Side-chain replacements in a nanobody against a HicA family toxin

Target, an addiction module toxin of the HicA family: MPKLPKLSGSEVVKALERMGFHQARQRGSHVVMKKVLSQGAVGCVVPMHREVATGTLHGLLKQAAVSPEDFMANL

Starting nanobody, numbered sequentially along the chain: QLQLVESGGGLVQAGGSLRLSCTASGSTDAIGWFRQGPGKEREFVAYIISSNSRIYYADSVKGRFTISRDNAKNTLYLQMNSLKSEDTAVYYCAALDENKPPGEMVWGKGTRVTVSS

Co-folded model of the target and the binder:
């Protein structure tokens, strides 16, 4: 499992957008990211912090069904 | 609880047109159409993102189907032109509810479209 870098919420959102996620409505300091798939959908919630904790980043990628490798390829 | 009610399905000849409607009872983060043909898995047809109004189509329907919405009536439309036998399916309105976990979809009960030759 590759080591995830320290990223801002904005950088996480931009990387997910490059992977086909769209921003749903922002809820306070969080942005909901969603992607429609051929048979359903996936999504996650991104805290819009200056630095997203790496454990939080791993968790939201798992919720979104995004591998760390694919995520890092889209930074 | 978000509810989606489809209408407009029916029997139509190949080459014909049909318009489906879906009325939503509340706000959505995104809303669109899926379909399930006989013996097939449910598949994406068309989808609108609420925040930016971006529209996506499955390759199989591009140029023939047009998705649109009337925000005042909270109603989604699917205009289906140049229909083919392979478009025969139950068409489901589907939405991403802002009050449900990300990735969880709300589904309508479906409306049947049959395209005859």
């Amino acid at each position: 499992m590759p080591k995830l870098p320290k990223l801002s919420g904005s950088e996480v959102v931009k990387a997910l957008e490059r992977m086909g996620f769209h921003q749903a409505r922002q809820r306070g300091s969080h942005v909901v990211m969603k992607k429609v798939l051929s048979q359903g959908a996936v999504g996650c919630v991104v805290p819009m912090h200056r630095e997203v904790a790496t454990g939080t980043l791993h968790g939201l990628l798992k919720q979104a069904a995004v591998s760390p490798e694919d995520f890092m390829a889209n930074l | 609880q978000l509810q989606l009610v489809e209408s407009g399905g029916g029997l139509v000849q190949a080459g014909g047109s049909l318009r489906l409607s879906c009325t939503a009872s509340g706000s959505t983060d995104a809303i669109g159409w899926f379909r399930q043909g006989p013996g097939k898995e449910r598949e994406f047809v068309a989808y609108i993102i609420s925040s930016n109004s971006r529209i996506y189509y499955a390759d199989s329907v591009k140029g023939r189907f047009t998705i649109s919405r009337d925000n005042a009536k909270n109603t989604l439309y699917l205009q289906m032109n140049s229909l083919k036998s392979e478009d025969t399916a139950v068409y489901y309105c589907a939405a991403l509810d802002e009050n449900k976990p990300p990735g969880e979809m709300v589904w309508g009960k479906g409306t049947r479209v049959t395209v005859s030759s």

All structures and outcomes below were predicted by computation, and none was measured in an experiment.

1. Versus the starting sequence, the nanobody variant glycine 103 to aspartate was predicted to be the weaker binder. Gly103 had only grazed target Ala41, Val42 and Gly43, and the variant could not be placed reliably. A charged side chain may have fitted poorly against this uncharged stretch of strand.

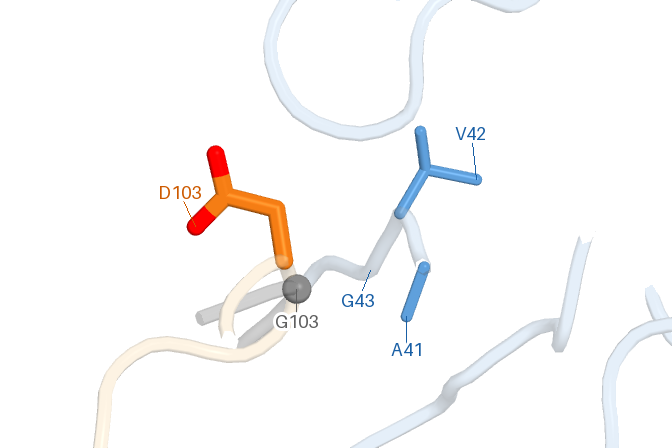
Glycine 103 to aspartate, with the old residue gray, the new one orange, and target Ala41, Val42 and Gly43 blue. Only one of the repeated predictions is pictured each time, with dashes for its possible hydrogen bonds; a bond that most other predictions lack is treated as absent in the text.

2. After tyrosine 47 to tryptophan and asparagine 99 to aspartate, predicted binding was far worse than that of the parent sequence. Tyr47 had rested against target Val36, while Asn99 had only brushed target Arg27. No dependable complex emerged. The larger ring may have been too bulky, but its effect was not isolated.

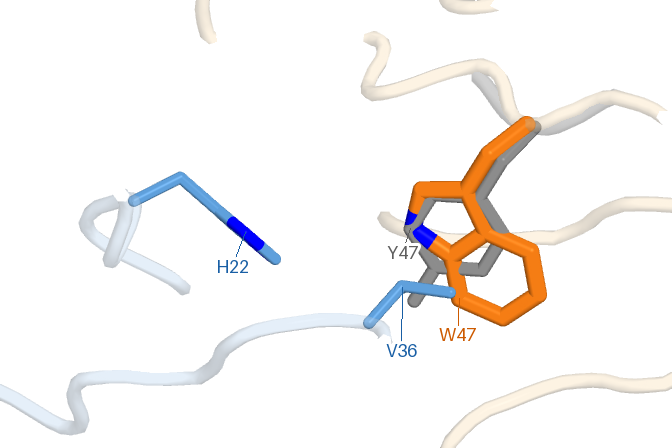
Tyrosine 47 to tryptophan, overlaid on the earlier pose, with target His22 and Val36.

3. Compared with the parent sequence, the binder carrying alanine 30 to isoleucine and glutamate 98 to proline showed a predicted gain in affinity. Ala30 had hardly reached target His22, whereas Ile30 made a hydrophobic contact with target Val36. Pro98 gave up a salt bridge to target Arg25 but still lay against it and kept the backbone hydrogen bond to target Arg27. Binder Tyr47 and Tyr56 gained contacts with target His22, while binder Phe44 stopped packing against target Ser38. Nonpolar burial, a stiffer loop or both may have helped. Both replacements were carried forward.

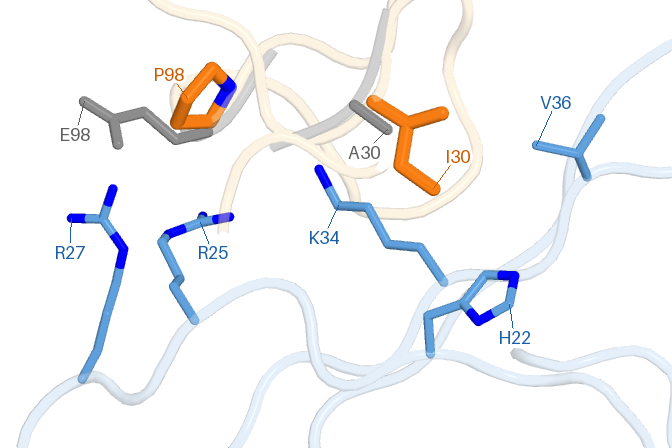
Alanine 30 to isoleucine and glutamate 98 to proline, with target His22, Arg25, Arg27 and Val36.

4. The serine 51 to histidine variant was predicted to be a far stronger binder than the parent sequence. Ser51 had only skimmed target Gln23 and Ala24. His51 hydrogen-bonded to the Gln23 backbone and leaned on Ala24, and binder Asp29 gained packing against target Arg25. The longer polar side chain probably reached this strand more easily. His51 was kept.

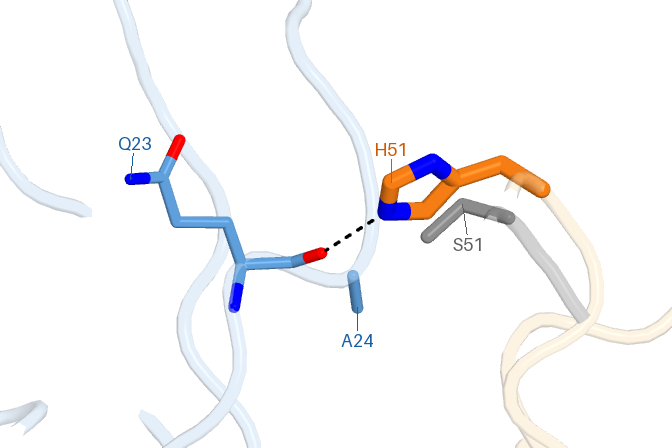
Serine 51 to histidine, with target Gln23 and Ala24.

5. After histidine 51 to serine and methionine 105 to alanine, modelled binding was far worse than the parent's, with no reliable placement. This undid the previous gain and removed the nonpolar side chain covering target Gly40 and Ala41, so the separate cost of losing Met105 remained unknown.

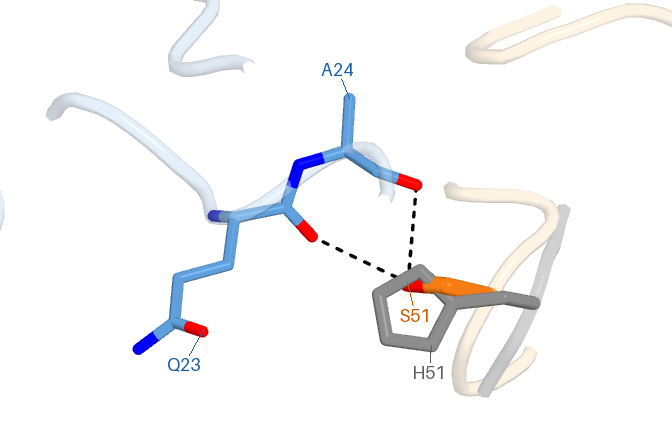
Histidine 51 to serine, with target Gln23 and Ala24.

6. The binder carrying leucine 96 to serine and glycine 103 to proline showed a large loss of predicted affinity against the parent sequence. Leu96 had packed against target Lys34 and Ala41; Ser96 added a hydrogen bond to Lys34 but lost Ala41. Pro103 made only glancing contacts. Binder Phe34 shifted off target Gln39, and binder Glu41 lost its hydrogen bond there. The new polar contact apparently could not offset these changes.

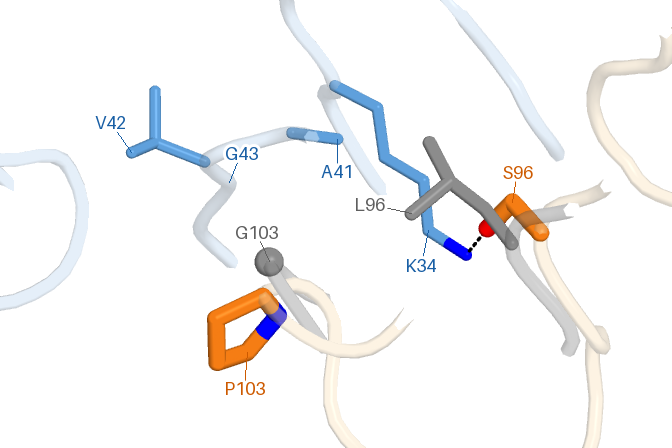
Leucine 96 to serine and glycine 103 to proline, with target Lys34, Ala41 and Val42.

7. Versus the parent sequence, the variant with tyrosine 47 to aspartate and leucine 96 to proline was computed to be far weaker, and its position was uncertain. Aspartate lacked the ring that had spanned target His22 and Val36, and proline may have distorted the binder backbone beside target Lys34.

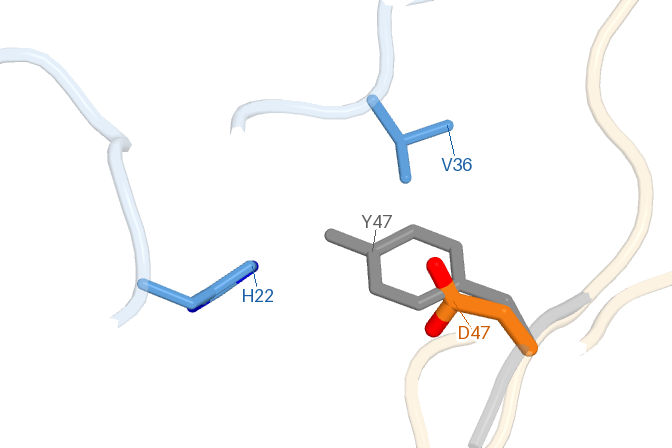
Tyrosine 47 to aspartate, overlaid on the earlier pose, with target His22 and Val36.

8. After histidine 51 to serine and glycine 103 to alanine, expected binding was far worse than the parent's. Ala103 gained contact with target Val42, but the hydrogen bond to target Gln23 disappeared, as did binder Asp29's packing against target Arg25. Given trial 4, losing His51 probably accounted for at least part of the drop.

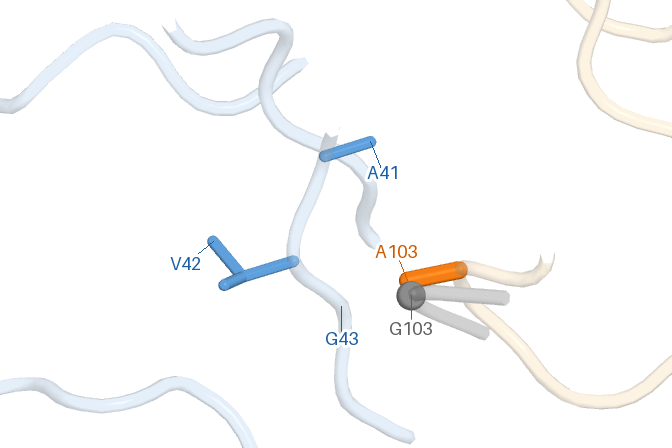
Glycine 103 to alanine, with target Ala41, Val42 and Gly43.

9. Relative to the parent sequence, isoleucine 30 to leucine with proline 102 to glutamate brought a large predicted loss of affinity and no trustworthy complex. Pro102 had nestled among target Val32, Lys34, Gly43 and Cys44, a mostly nonpolar patch unlikely to welcome a carboxylate. Leucine may also have fitted target Val36 less well.

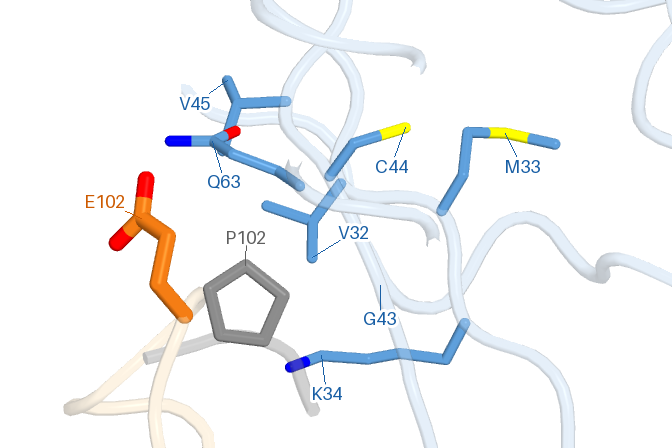
Proline 102 to glutamate, with target Val32, Lys34, Gly43 and Cys44.

10. The leucine 96 to isoleucine variant was predicted to be far weaker than the parent sequence and could not be placed with confidence. These residues share size and hydrophobicity, so the fit against target Lys34 and Ala41 probably depended on shape, with isoleucine branching too near the backbone.

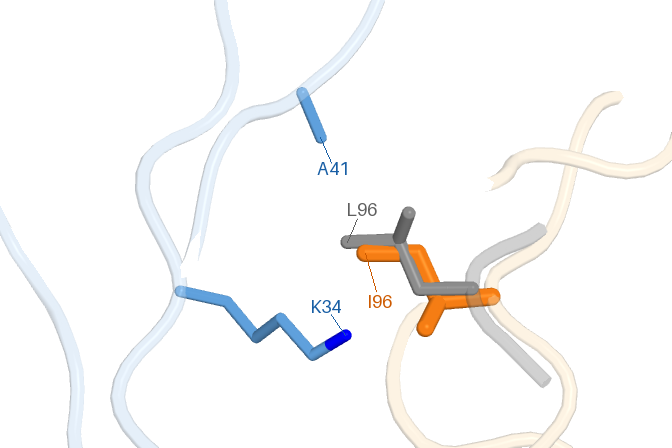
Leucine 96 to isoleucine, with target Lys34 and Ala41.

11. After isoleucine 49 to valine and lysine 100 to leucine, predicted binding was better than the parent's. Val49 retained the contact with target His22, neither residue at binder position 100 steadily touched the target, and binder Asp29 lost its packing against target Arg25. The contacts did not explain the gain. Both replacements joined the parent sequence.

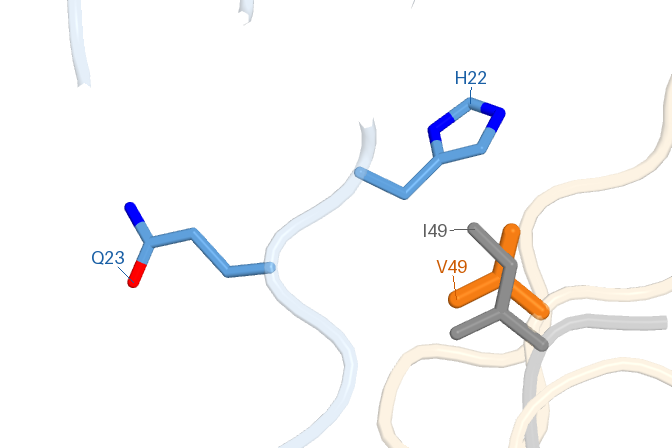
Isoleucine 49 to valine, with target His22 and Gln23.

12. Compared with this parent, the binder carrying aspartate 29 to leucine and tyrosine 56 to asparagine showed a large loss of computed affinity, without a dependable pose. Leucine could not replace Asp29's salt bridges to target Arg25 and Lys34, and asparagine lacked the ring that had rested on target His22. Either loss could have mattered.

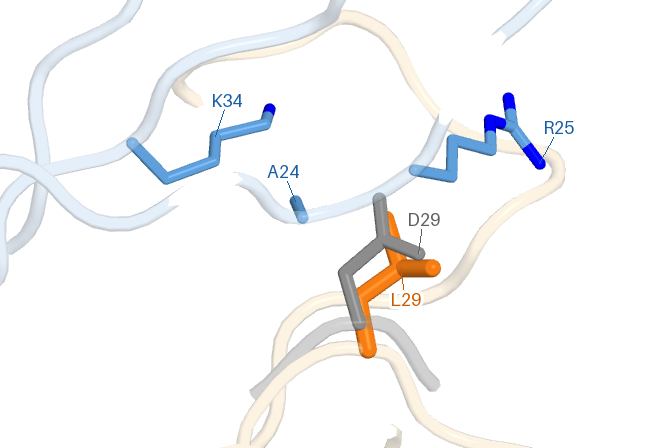
Aspartate 29 to leucine, with target Ala24, Arg25 and Lys34.

13. Versus the parent sequence, the variant with proline 98 to arginine and glycine 103 to isoleucine was predicted to be weaker. Arg98 put a positive charge beside target Arg25, and its backbone hydrogen bond moved there from target Arg27. Ile103 pressed against target Lys34, Ala41 and Val42, and binder Asn99 and Pro101 gained contacts, but binder Phe34 and Glu41 lost packing against target Gln39. Repulsion or a shifted fit may have outweighed the additions.

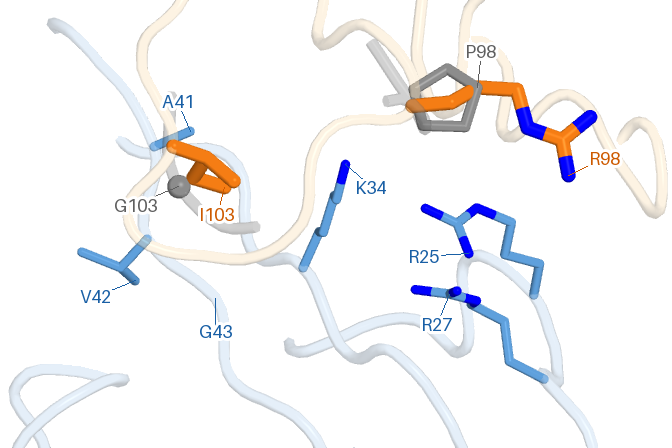
Proline 98 to arginine and glycine 103 to isoleucine, with target Arg25, Arg27, Lys34 and Val42.

14. After aspartate 97 to tyrosine and glycine 103 to alanine, modelled binding was far worse than the parent's. Tyr97 kept the backbone hydrogen bond to target Lys34, and Ala103 met target Ala41 and Val42. Despite gains elsewhere, binder Phe34 and Glu41 again lost contacts around target Gln39. A side chain at position 103 may have nudged the binder off that loop, although Tyr97 could also have contributed.

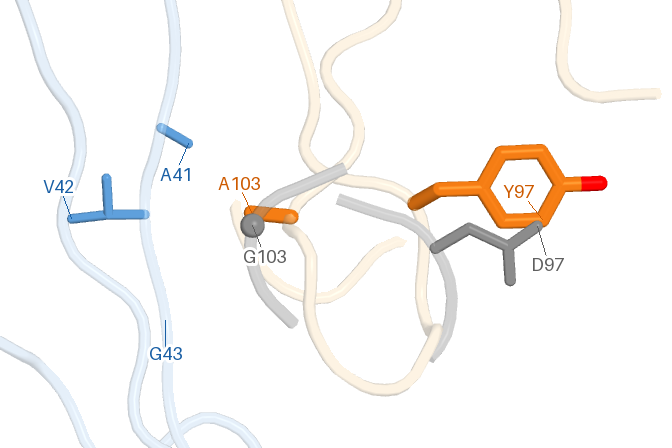
Aspartate 97 to tyrosine and glycine 103 to alanine, with target Ala41, Val42 and Gly43.

15. The binder carrying tyrosine 47 to asparagine and aspartate 97 to glycine showed far lower predicted affinity than the parent sequence, with no reliable complex. Asparagine was probably too short to both hydrogen-bond to target His22 and cover Val36, while glycine may have loosened the backbone that bonded to target Lys34.

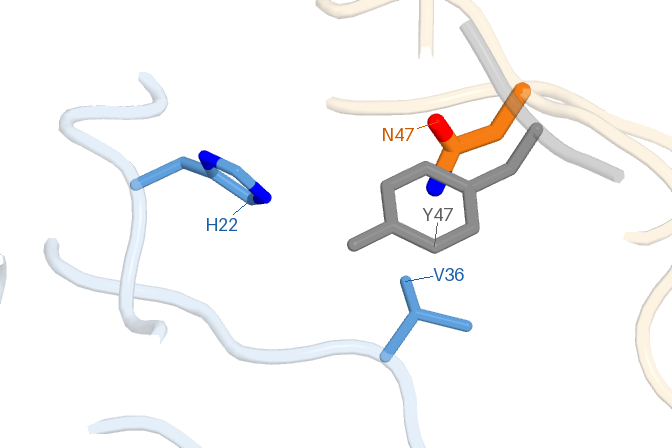
Tyrosine 47 to asparagine, with target His22 and Val36.

16. The variant with proline 98 to tyrosine and proline 102 to aspartate was expected to be far weaker than the parent sequence, and its placement was doubtful. Removing both prolines may have relaxed the loop, and, as in trial 9, an acid replaced the ring facing target Val32 and Cys44.

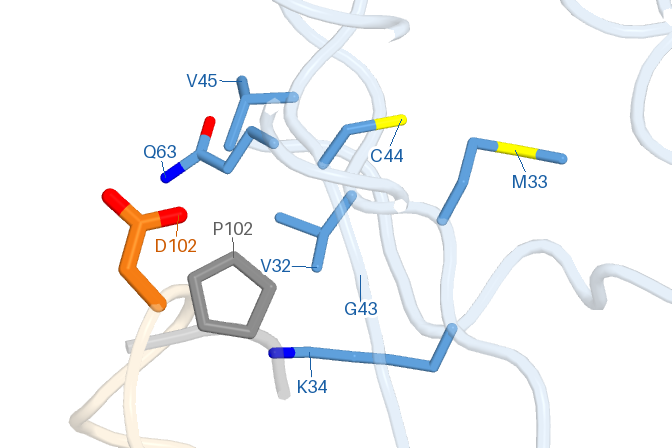
Proline 102 to aspartate, with target Val32, Lys34, Gly43 and Cys44.

17. After aspartate 97 to glutamate, predicted binding was worse than the parent's. The charge and the backbone hydrogen bond to target Lys34 were preserved, so the contacts offered no explanation. Aspartate may have better supported the binder's own loop shape.

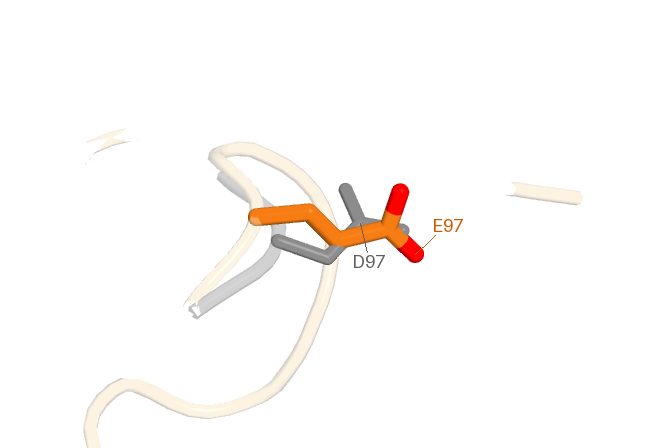
Aspartate 97 to glutamate, with no target residue near enough to draw.

18. Leucine 96 to isoleucine, now made in the parent sequence containing Val49 and Leu100, again gave a large predicted loss of affinity and no credible pose. The repeat supported a shape requirement beside target Lys34 and Ala41.

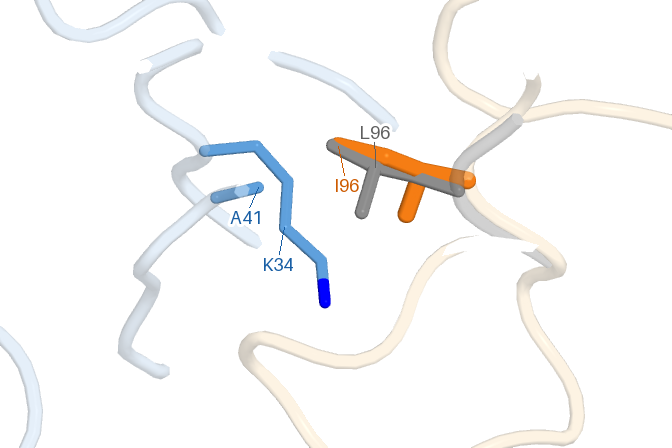
Leucine 96 to isoleucine, with target Lys34 and Ala41.

19. Versus the parent sequence, the variant with aspartate 29 to tyrosine and tyrosine 47 to tryptophan was predicted to be far weaker and could not be positioned reliably. It lacked the charge that had paired with target Arg25 and Lys34, and tryptophan probably could not reproduce Tyr47's fit at target His22. The two effects were not separated.

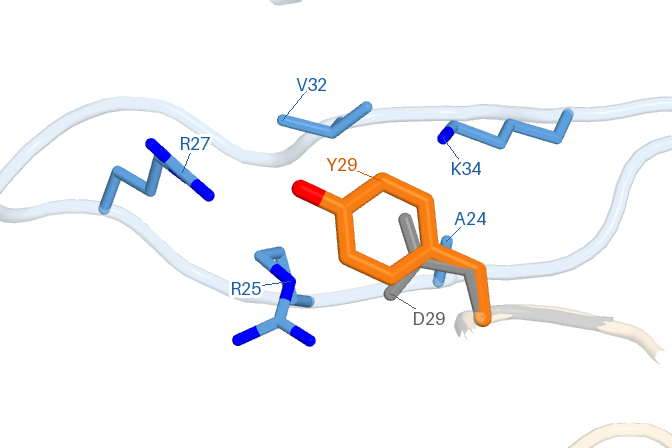
Aspartate 29 to tyrosine, overlaid on the earlier pose, with target Ala24, Arg25 and Lys34.

The best design carried Ile30, Val49, His51, Pro98 and Leu100, had a confidently modelled interface, and was predicted to bind far better than the start: QLQLVESGGGLVQAGGSLRLSCTASGSTDIIGWFRQGPGKEREFVAYIVSHNSRIYYADSVKGRFTISRDNAKNTLYLQMNSLKSEDTAVYYCAALDPNLPPGEMVWGKGTRVTVSS

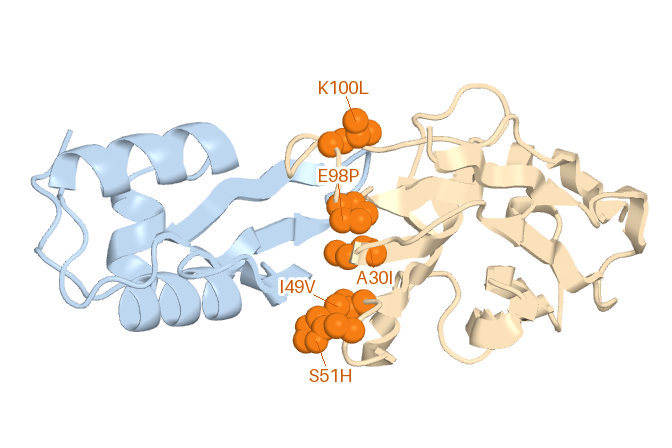
The final complex, with the target pale blue, the binder pale orange and side chains differing from the start as orange spheres.

The predictions favored a binder that covered the target's strands with closely fitted side chains and a few polar anchors. His51, bonded to the backbone of target Gln23, gave the only gain traced to a single replacement. Binder Asp29 paired with target Arg25 and Lys34. Binder Tyr47, Val49 and Tyr56 surrounded target His22, and binder Ile30 covered target Val36. Binder Phe34, Glu41, Phe44 and Met105 held the target's Ser38 to Gly40 loop.

In the binder's long loop, the predictions favored leucine at 96, aspartate at 97, prolines at 98 and 102, and glycine at 103. Single replacements argued against isoleucine at 96, glutamate at 97 and aspartate at 103. Paired replacements argued, less directly, against removing the acid at 29, replacing Tyr47, placing a positive charge at 98 or an acid at 102, and adding other side chains at 103, even when they made extra contacts.